Scientist: What surface of the target does the binder cover?

Colleague: A patch of helices and adjoining loops on an XRE family transcriptional regulator from Bacteroidales. The binder is a nanobody, and numbering runs sequentially along each chain. Every structure and outcome here is a computer prediction, with no measurement behind it.

Scientist: The target sequence is MTINERFGKIIRILYGGNKSAFASAIGVTPSVVDNITGKRQGNPSFEVIEKVSALAEVNIEWLITGKGEAFDFRSEEERRAQDIRRTSEVEIKLIEMLSTKDDTIRQQAEDIGRLKERINQLERRLEKTAGGANIEHTANAG

The starting nanobody is QVQLQESGGGLVQAGGSLRLSCAASGSDLSNYPMGWYRQAPGKQREFVAISGPGANLYAGSVKGRFTISRDNAKNTVYLQMNSLEPEDTAVYYCNVRLNGQNYWGQGTQVTVSA

The predicted pose of the binder on its target:
Amino acid sequence: MTINERFGKIIRILYGGNKSAFASAIGVTPSVVDNITGKRQGNPSFEVIEKVSALAEVNIEWLITGKGEAFDFRSEEERRAQDIRRTSEVEIKLIEMLSTKDDTIRQQAEDIGRLKERINQLERRLEKTAGGANIEHTANAG
Amino acid sequence: QVQLQESGGGLVQAGGSLRLSCAASGSDLSNYPMGWYRQAPGKQREFVAISGPGANLYAGSVKGRFTISRDNAKNTVYLQMNSLEPEDTAVYYCNVRLNGQNYWGQGTQVTVSA
Repeated sequence: MTINERFGKIIRILYGGNKSAFASAIGVTPSVVDNITGKRQGNPSFEVIEKVSALAEVNIEWLITGKGEAFDFRSEEERRAQDIRRTSEVEIKLIEMLSTKDDTIRQQAEDIGRLKERINQLERRLEKTAGGANIEHTANAG
Repeated sequence: QVQLQESGGGLVQAGGSLRLSCAASGSDLSNYPMGWYRQAPGKQREFVAISGPGANLYAGSVKGRFTISRDNAKNTVYLQMNSLEPEDTAVYYCNVRLNGQNYWGQGTQVTVSA
């Protein structure tokens, strides 16, 4: 399913195929919607995708990637709980792999390598900000 | 321009039923999805149900217990709430989105006692 077809699915399910109503809901002209969902199959701009993200019932990850469900009705609390559970499942899987000698050694070497690269990146940033600025001053509220 | 007025909330015991209404004025909303959201104290507002021209959609926690419907001639959307549970206690809000803007009612309190 292309991104254009996913836009069409939102319009069919939530707006009964009414492109003008969908355009009004997200604050674009009907011609923008028709360019995406009509014969031209135009690529939606980032601005259009951002405006669709204001529709709380639409799963924006699904819209962009096609993965997951089209409509995400979970609360923010429920979404965060599921993300924590998925992270724990990955950790459990890594532990299972580490139960073998070669997987354990490989994982530790990979972890050490990632940490060393992170340290090098941070050290280079600190050298560039050698005037005493910390990372939060480098990021500077914005 | 668009104004939404919710009604029908109240106090009910667990297992009971309530019917919410949302009367809209200022525009013909027959081509726009109209929905119900709810917010319990200290929690974020969450989706409950939406009635669009194409389909009715429900949050998983209310599917099978709540039924959304609409009367386009009265420019009104309804939420029939059956088998109510204490966890359904919240302020219920009506919503429509048009012209790039969300329109919300003032909300109606639903309280479900054990």

What happens with Pro33Gly and Tyr58Phe? In CDR1, Pro33 rests on target Leu14 and Tyr15, while Tyr58 in CDR2 grazes target Phe73.

Colleague: Predicted binding is far weaker, and no reliable pose emerges. Glycine may give up both proline's nonpolar contact and its rigidity, though the substitutions aren't tested separately.

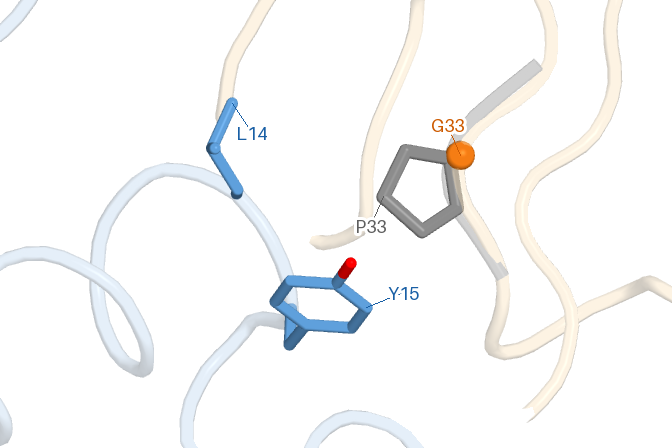
Pro33Gly overlaid on the earlier pose beside Leu14 and Tyr15, with the old side chain gray, the new one orange and target residues blue. Here and below, any dashes link polar atoms that lie close in one sampled model; the text follows the consensus of the predictions, so the two can differ.

Scientist: How about Leu57Ile and Leu98Ser? Leu57 in CDR2 lies against target Ile13, Phe71 and Phe73, and Leu98 in CDR3 skims target Ser24 and Ala25.

Colleague: That candidate is predicted to bind worse. Ser98 remains peripheral, but Ile57 keeps only Phe73. Branching nearer the backbone may shorten its reach across this hydrophobic patch.

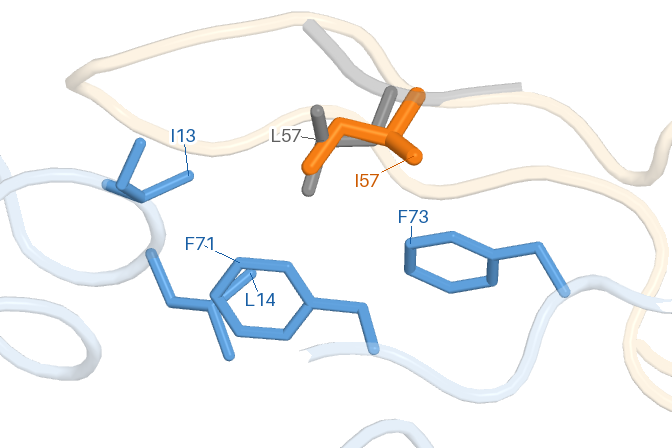
Leu57Ile with target Ile13, Leu14, Phe71 and Phe73.

Scientist: And Asn31Ala with Ile50Thr? Asn31 in CDR1 brushes target Tyr15, Asn18 and Ala21, and Ile50 in CDR2 hardly reaches target Leu14 and Glu57.

Colleague: Predicted affinity increases, making this the current lead. Ala31 stays marginal, while Thr50 sits against target Glu57 and hydrogen-bonds to it. A hydroxyl plausibly suits that acidic neighbor better than a hydrocarbon does, though either substitution could contribute.

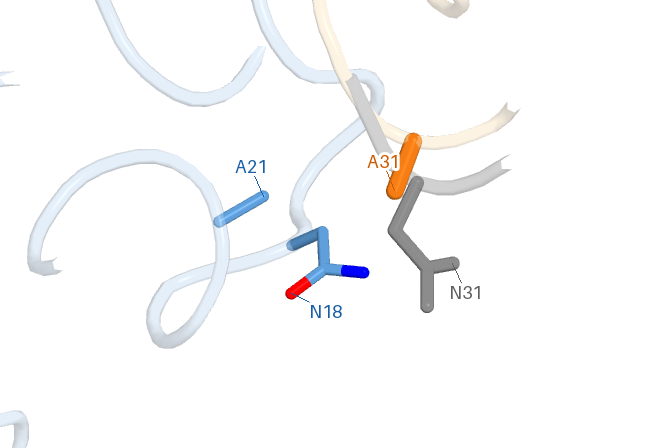
Asn31Ala with target Asn18 and Ala21.

Scientist: What about Tyr32Val and Gly100Val? In the current lead, Tyr32 in CDR1 covers target Ala21 and Ser24 and hydrogen-bonds to the serine. Gly100 in CDR3 bonds to that same serine, backbone to backbone.

Colleague: Computed binding goes down. Val32 meets target Tyr15 instead, and Val100 meets target Ile26. Both positions lose their bonds to target Ser24, and binder Asn99 loses its backbone bonds there too. The new nonpolar contacts apparently don't repay that loss.

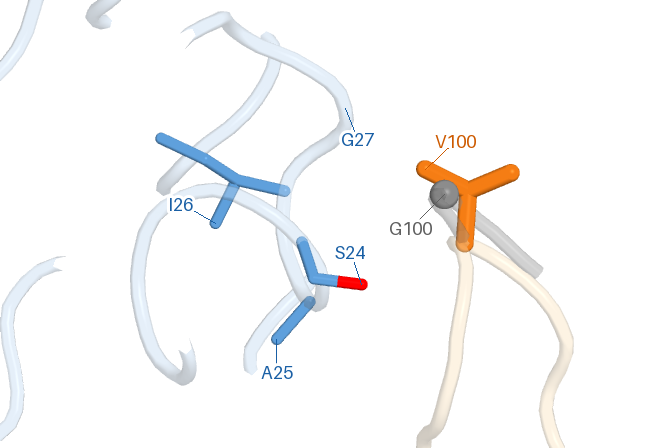
Gly100Val with target Ser24, Ala25, Ile26 and Gly27.

Scientist: Suppose Tyr32Val comes with Leu57Ser? Tyr32 has those same contacts, and Leu57 now touches target Leu14, Phe71 and Phe73.

Colleague: Predicted affinity decreases sharply, with no trustworthy pose. Serine is small and polar, probably a poor partner for three hydrophobic residues, and losing the tyrosine may compound the damage.

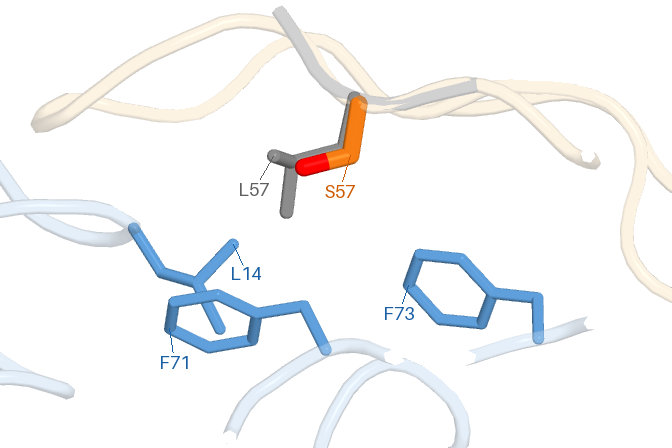
Leu57Ser overlaid on the earlier pose near target Leu14, Phe71 and Phe73.

Scientist: What do Ala55Ser and Gly100Leu do? Ala55 in CDR2 and Gly100 make backbone hydrogen bonds with target Ile13 and Ser24, respectively.

Colleague: The candidate is predicted to bind much worse, and its placement is uncertain. Both replacements for Gly100 so far accompany losses, suggesting that close backbone pairing there favors glycine's tiny size and flexibility. Ser55's share is unknown.

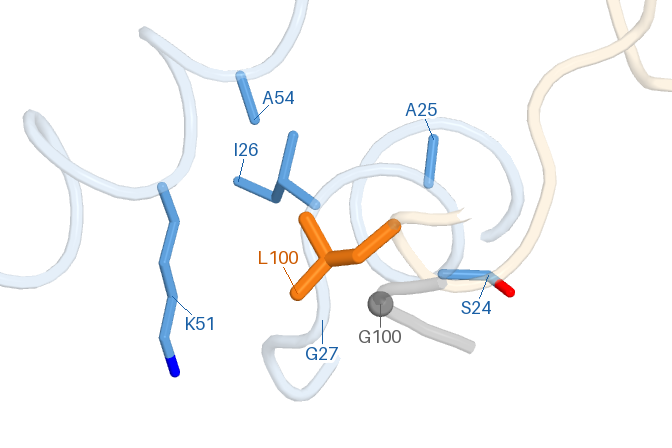
Gly100Leu with target Ser24, Ala25, Ile26, Gly27, Lys51 and Ala54.

Scientist: Take Pro33Leu and Asn99Leu. Pro33 sits on target Leu14 and Tyr15, and Asn99 in CDR3 makes several hydrogen bonds with target Ser24.

Colleague: Predicted binding is weaker, and the nanobody docks differently. Leu33 lands on target Ile13 and Phe73, and Leu99 on target Asn18 and Ala21. Leucine's side chain cannot hydrogen-bond, which may help explain why position 99 leaves the serine.

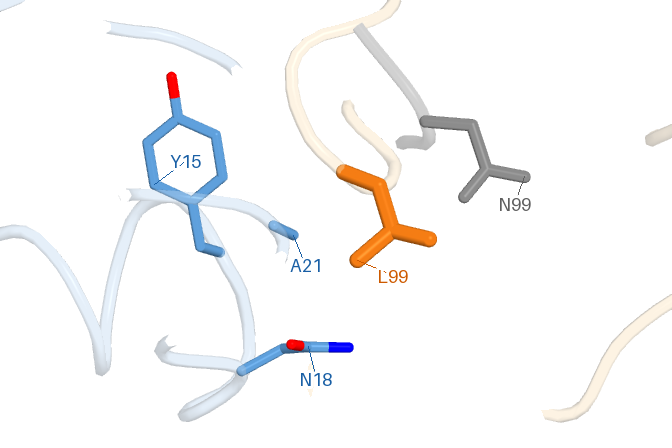
Asn99Leu near target Tyr15, Asn18 and Ala21, with the old binder overlaid on the new pose.

Scientist: How do Arg97Tyr and Asn99Thr fare? Arg97 in CDR3 leans on target Ala25 and bonds to its backbone, while Asn99 holds target Ser24.

Colleague: Computed binding goes up, and both join the current lead. Tyr97 spreads over target Ala25, Ile26, Ala54 and Leu55 and hydrogen-bonds to the backbone of target Lys51. Thr99 pairs its backbone with target Ser24 and Ala25, Gly100 switches its bond to target Ala25, and binder Asn102 bonds to target Ala54's backbone. An aromatic ring with a polar tip seems well matched to this largely nonpolar site, but the pair shares the credit.

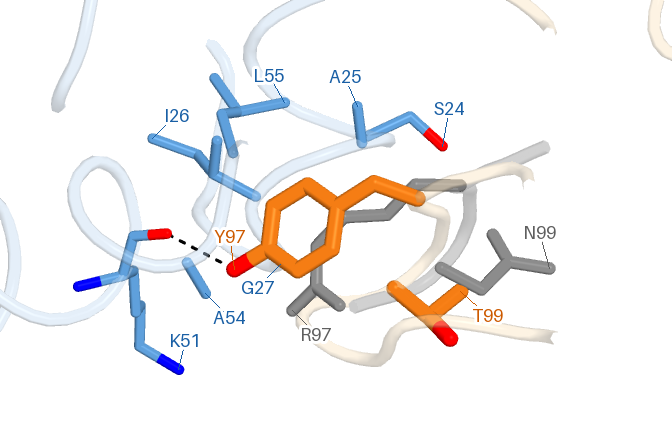
Arg97Tyr and Asn99Thr with target Ser24, Ala25, Ile26, Gly27, Lys51, Ala54 and Leu55.

Scientist: What of Pro53His and Thr99His? Pro53 in CDR2 rests against target Tyr15, and Thr99 has those backbone bonds.

Colleague: There is a large drop in predicted affinity, and no dependable pose. Histidine may be too bulky at either close contact, and replacing proline also loosens the loop.

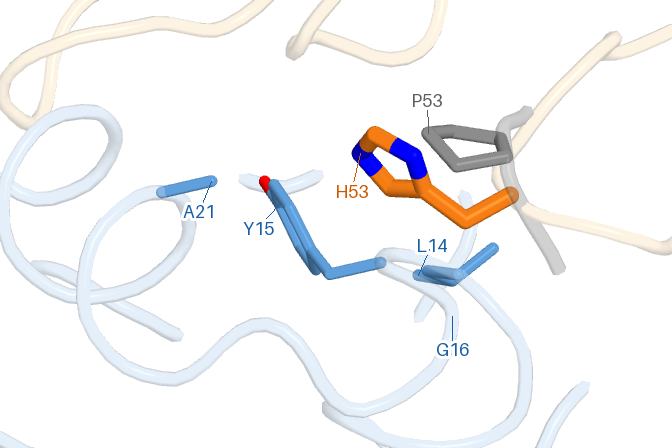
Pro53His overlaid on the earlier pose near target Leu14, Tyr15, Gly16 and Ala21.

Scientist: And Gly52Val with Leu57Phe, both in CDR2? Gly52 scarcely contacts target Leu14, and Leu57 now lies on target Phe71 and Phe73.

Colleague: This candidate is predicted to bind better and becomes the current lead. Val52 settles against target Leu14, Phe57 contacts target Ile13 and Phe73, and Thr50 also reaches that phenylalanine. Fuller hydrophobic packing seems to outweigh the loss of binder Ala55's backbone bond to target Ile13.

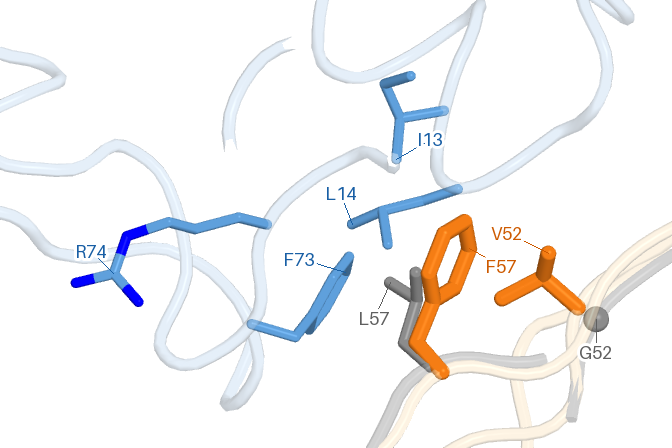
Leu57Phe and Gly52Val near target Ile13, Leu14, Phe73 and Arg74, with the old binder overlaid on the new pose.

Scientist: Consider Tyr32Pro and Leu98Asp. Tyr32 now covers target Ala21, Ser24 and Ala25, still bonding to the serine, and Leu98 only skirts the latter two.

Colleague: Computed binding goes down steeply, leaving no credible pose. Proline, like valine, lacks tyrosine's broad ring and hydroxyl. Aspartate might also disturb CDR3 by putting a charge where leucine was.

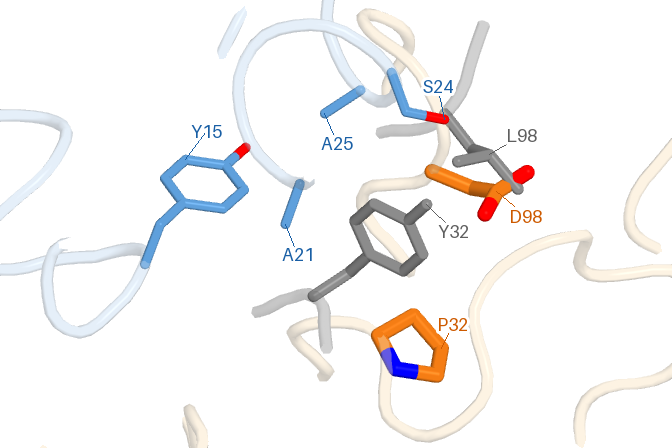
Tyr32Pro and Leu98Asp overlaid on the earlier pose near target Tyr15, Ala21, Ser24 and Ala25.

Scientist: What happens with Val52Tyr and Gly100Tyr? Val52 touches target Leu14, and Gly100 shares a backbone bond with target Ala25.

Colleague: Predicted binding is much weaker, and the complex can't be placed with confidence. A space that accepts valine may not hold tyrosine, and the result again fits a need for glycine at 100.

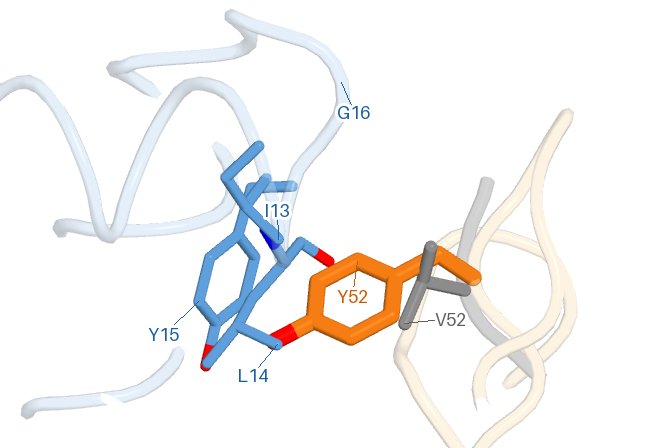
Val52Tyr overlaid on the earlier pose near target Ile13, Leu14, Tyr15 and Gly16.

Scientist: How about Ala31Gly and Pro33Arg? Ala31 lightly touches target Tyr15 and Ala21, while Pro33 remains on target Leu14 and Tyr15.

Colleague: Predicted affinity decreases, and the pose changes. Gly31 grazes target Gly16, while Arg33 forms a salt bridge with target Glu57 and contacts target Phe73. That charge pairing apparently can't make up for losing proline's snug fit.

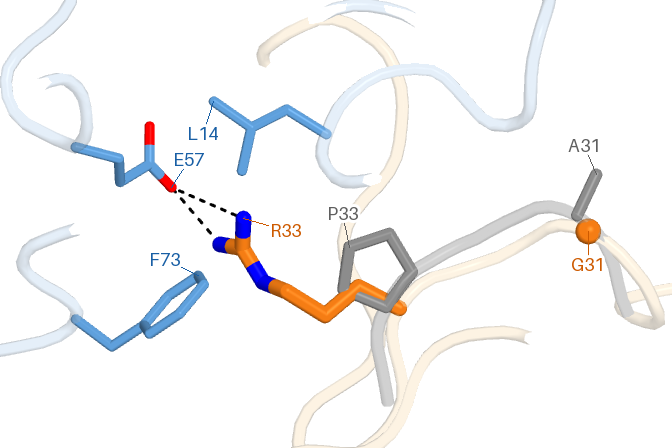
Pro33Arg and Ala31Gly near target Leu14, Glu57 and Phe73, with the old binder overlaid on the new pose.

Scientist: And Phe57Tyr with Thr99Ala? Phe57 lies against target Ile13 and Phe73, and Thr99 bonds to the backbone of target Ser24 and Ala25.

Colleague: The candidate is predicted to bind worse, again in an altered pose. Tyr57 retains only Phe73, and Ala99 loses its bonds, merely brushing target Leu14, Tyr15 and Ala21. The added hydroxyl may suit the hydrophobic patch poorly. Alanine can still make backbone bonds, so threonine may help by shaping the loop.

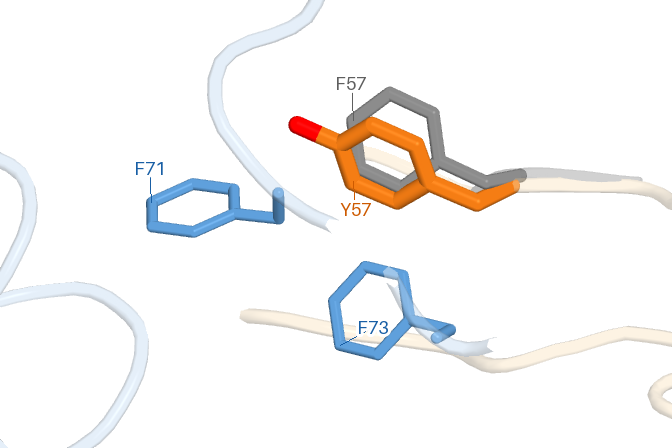
Phe57Tyr near target Phe71 and Phe73, with the old binder overlaid on the new pose.

Scientist: What about Ala31Leu and Leu98Asp? Ala31 is at the fringe of target Tyr15 and Ala21, and Leu98 at the fringe of target Ser24 and Ala25.

Colleague: Computed binding falls a long way, with no convincing pose. Such faint contacts don't explain it. Asp98 appears in two large losses, which makes it suspect, though crowding by Leu31 is also possible.

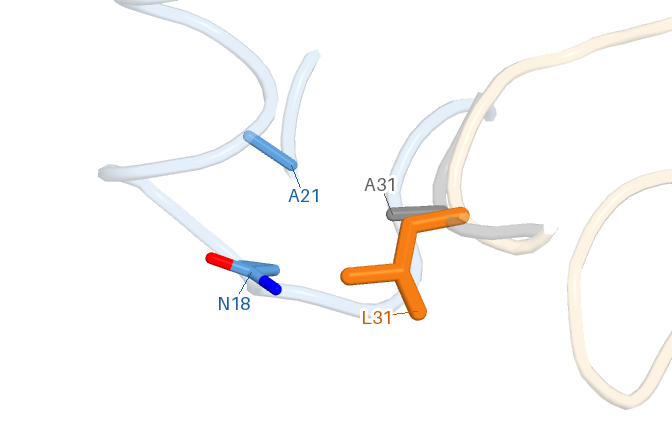
Ala31Leu overlaid on the earlier pose near target Asn18 and Ala21.

Scientist: Which design comes out best overall?

Colleague: The one carrying Asn31Ala, Ile50Thr, Gly52Val, Leu57Phe, Arg97Tyr and Asn99Thr. It is predicted to bind far better than the starting nanobody, with a confidently modelled interface. Its sequence is QVQLQESGGGLVQAGGSLRLSCAASGSDLSAYPMGWYRQAPGKQREFVATSVPGANFYAGSVKGRFTISRDNAKNTVYLQMNSLEPEDTAVYYCNVYLTGQNYWGQGTQVTVSA

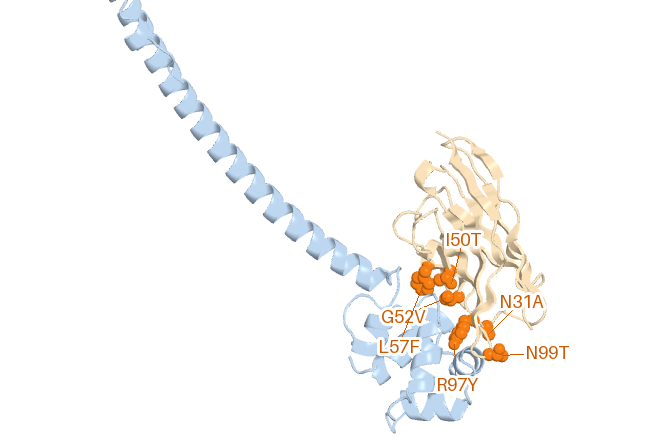
The final complex, with the target pale blue, the binder pale orange and side chains that differ from the start as orange spheres.

Scientist: So what does this target want from a binder?

Colleague: The predictions favor well-fitted nonpolar groups over target Ile13, Leu14, Tyr15 and Phe73, supplied by binder Pro33, Val52, Pro53 and Phe57, with a small hydroxyl residue at 50 facing target Glu57. Around target Ser24 and Ala25, they favor tyrosine at 32 and backbone pairing through a small polar residue at 99 and glycine at 100. Tyrosine at 97 bridges the nonpolar surface from target Ala25 to Leu55.

Since substitutions come in pairs, the warnings are tentative. The predictions argue against replacing Tyr32 or either proline, polar groups at 57, aspartate at 98, large rings at 52 or 99, and added bulk at 100.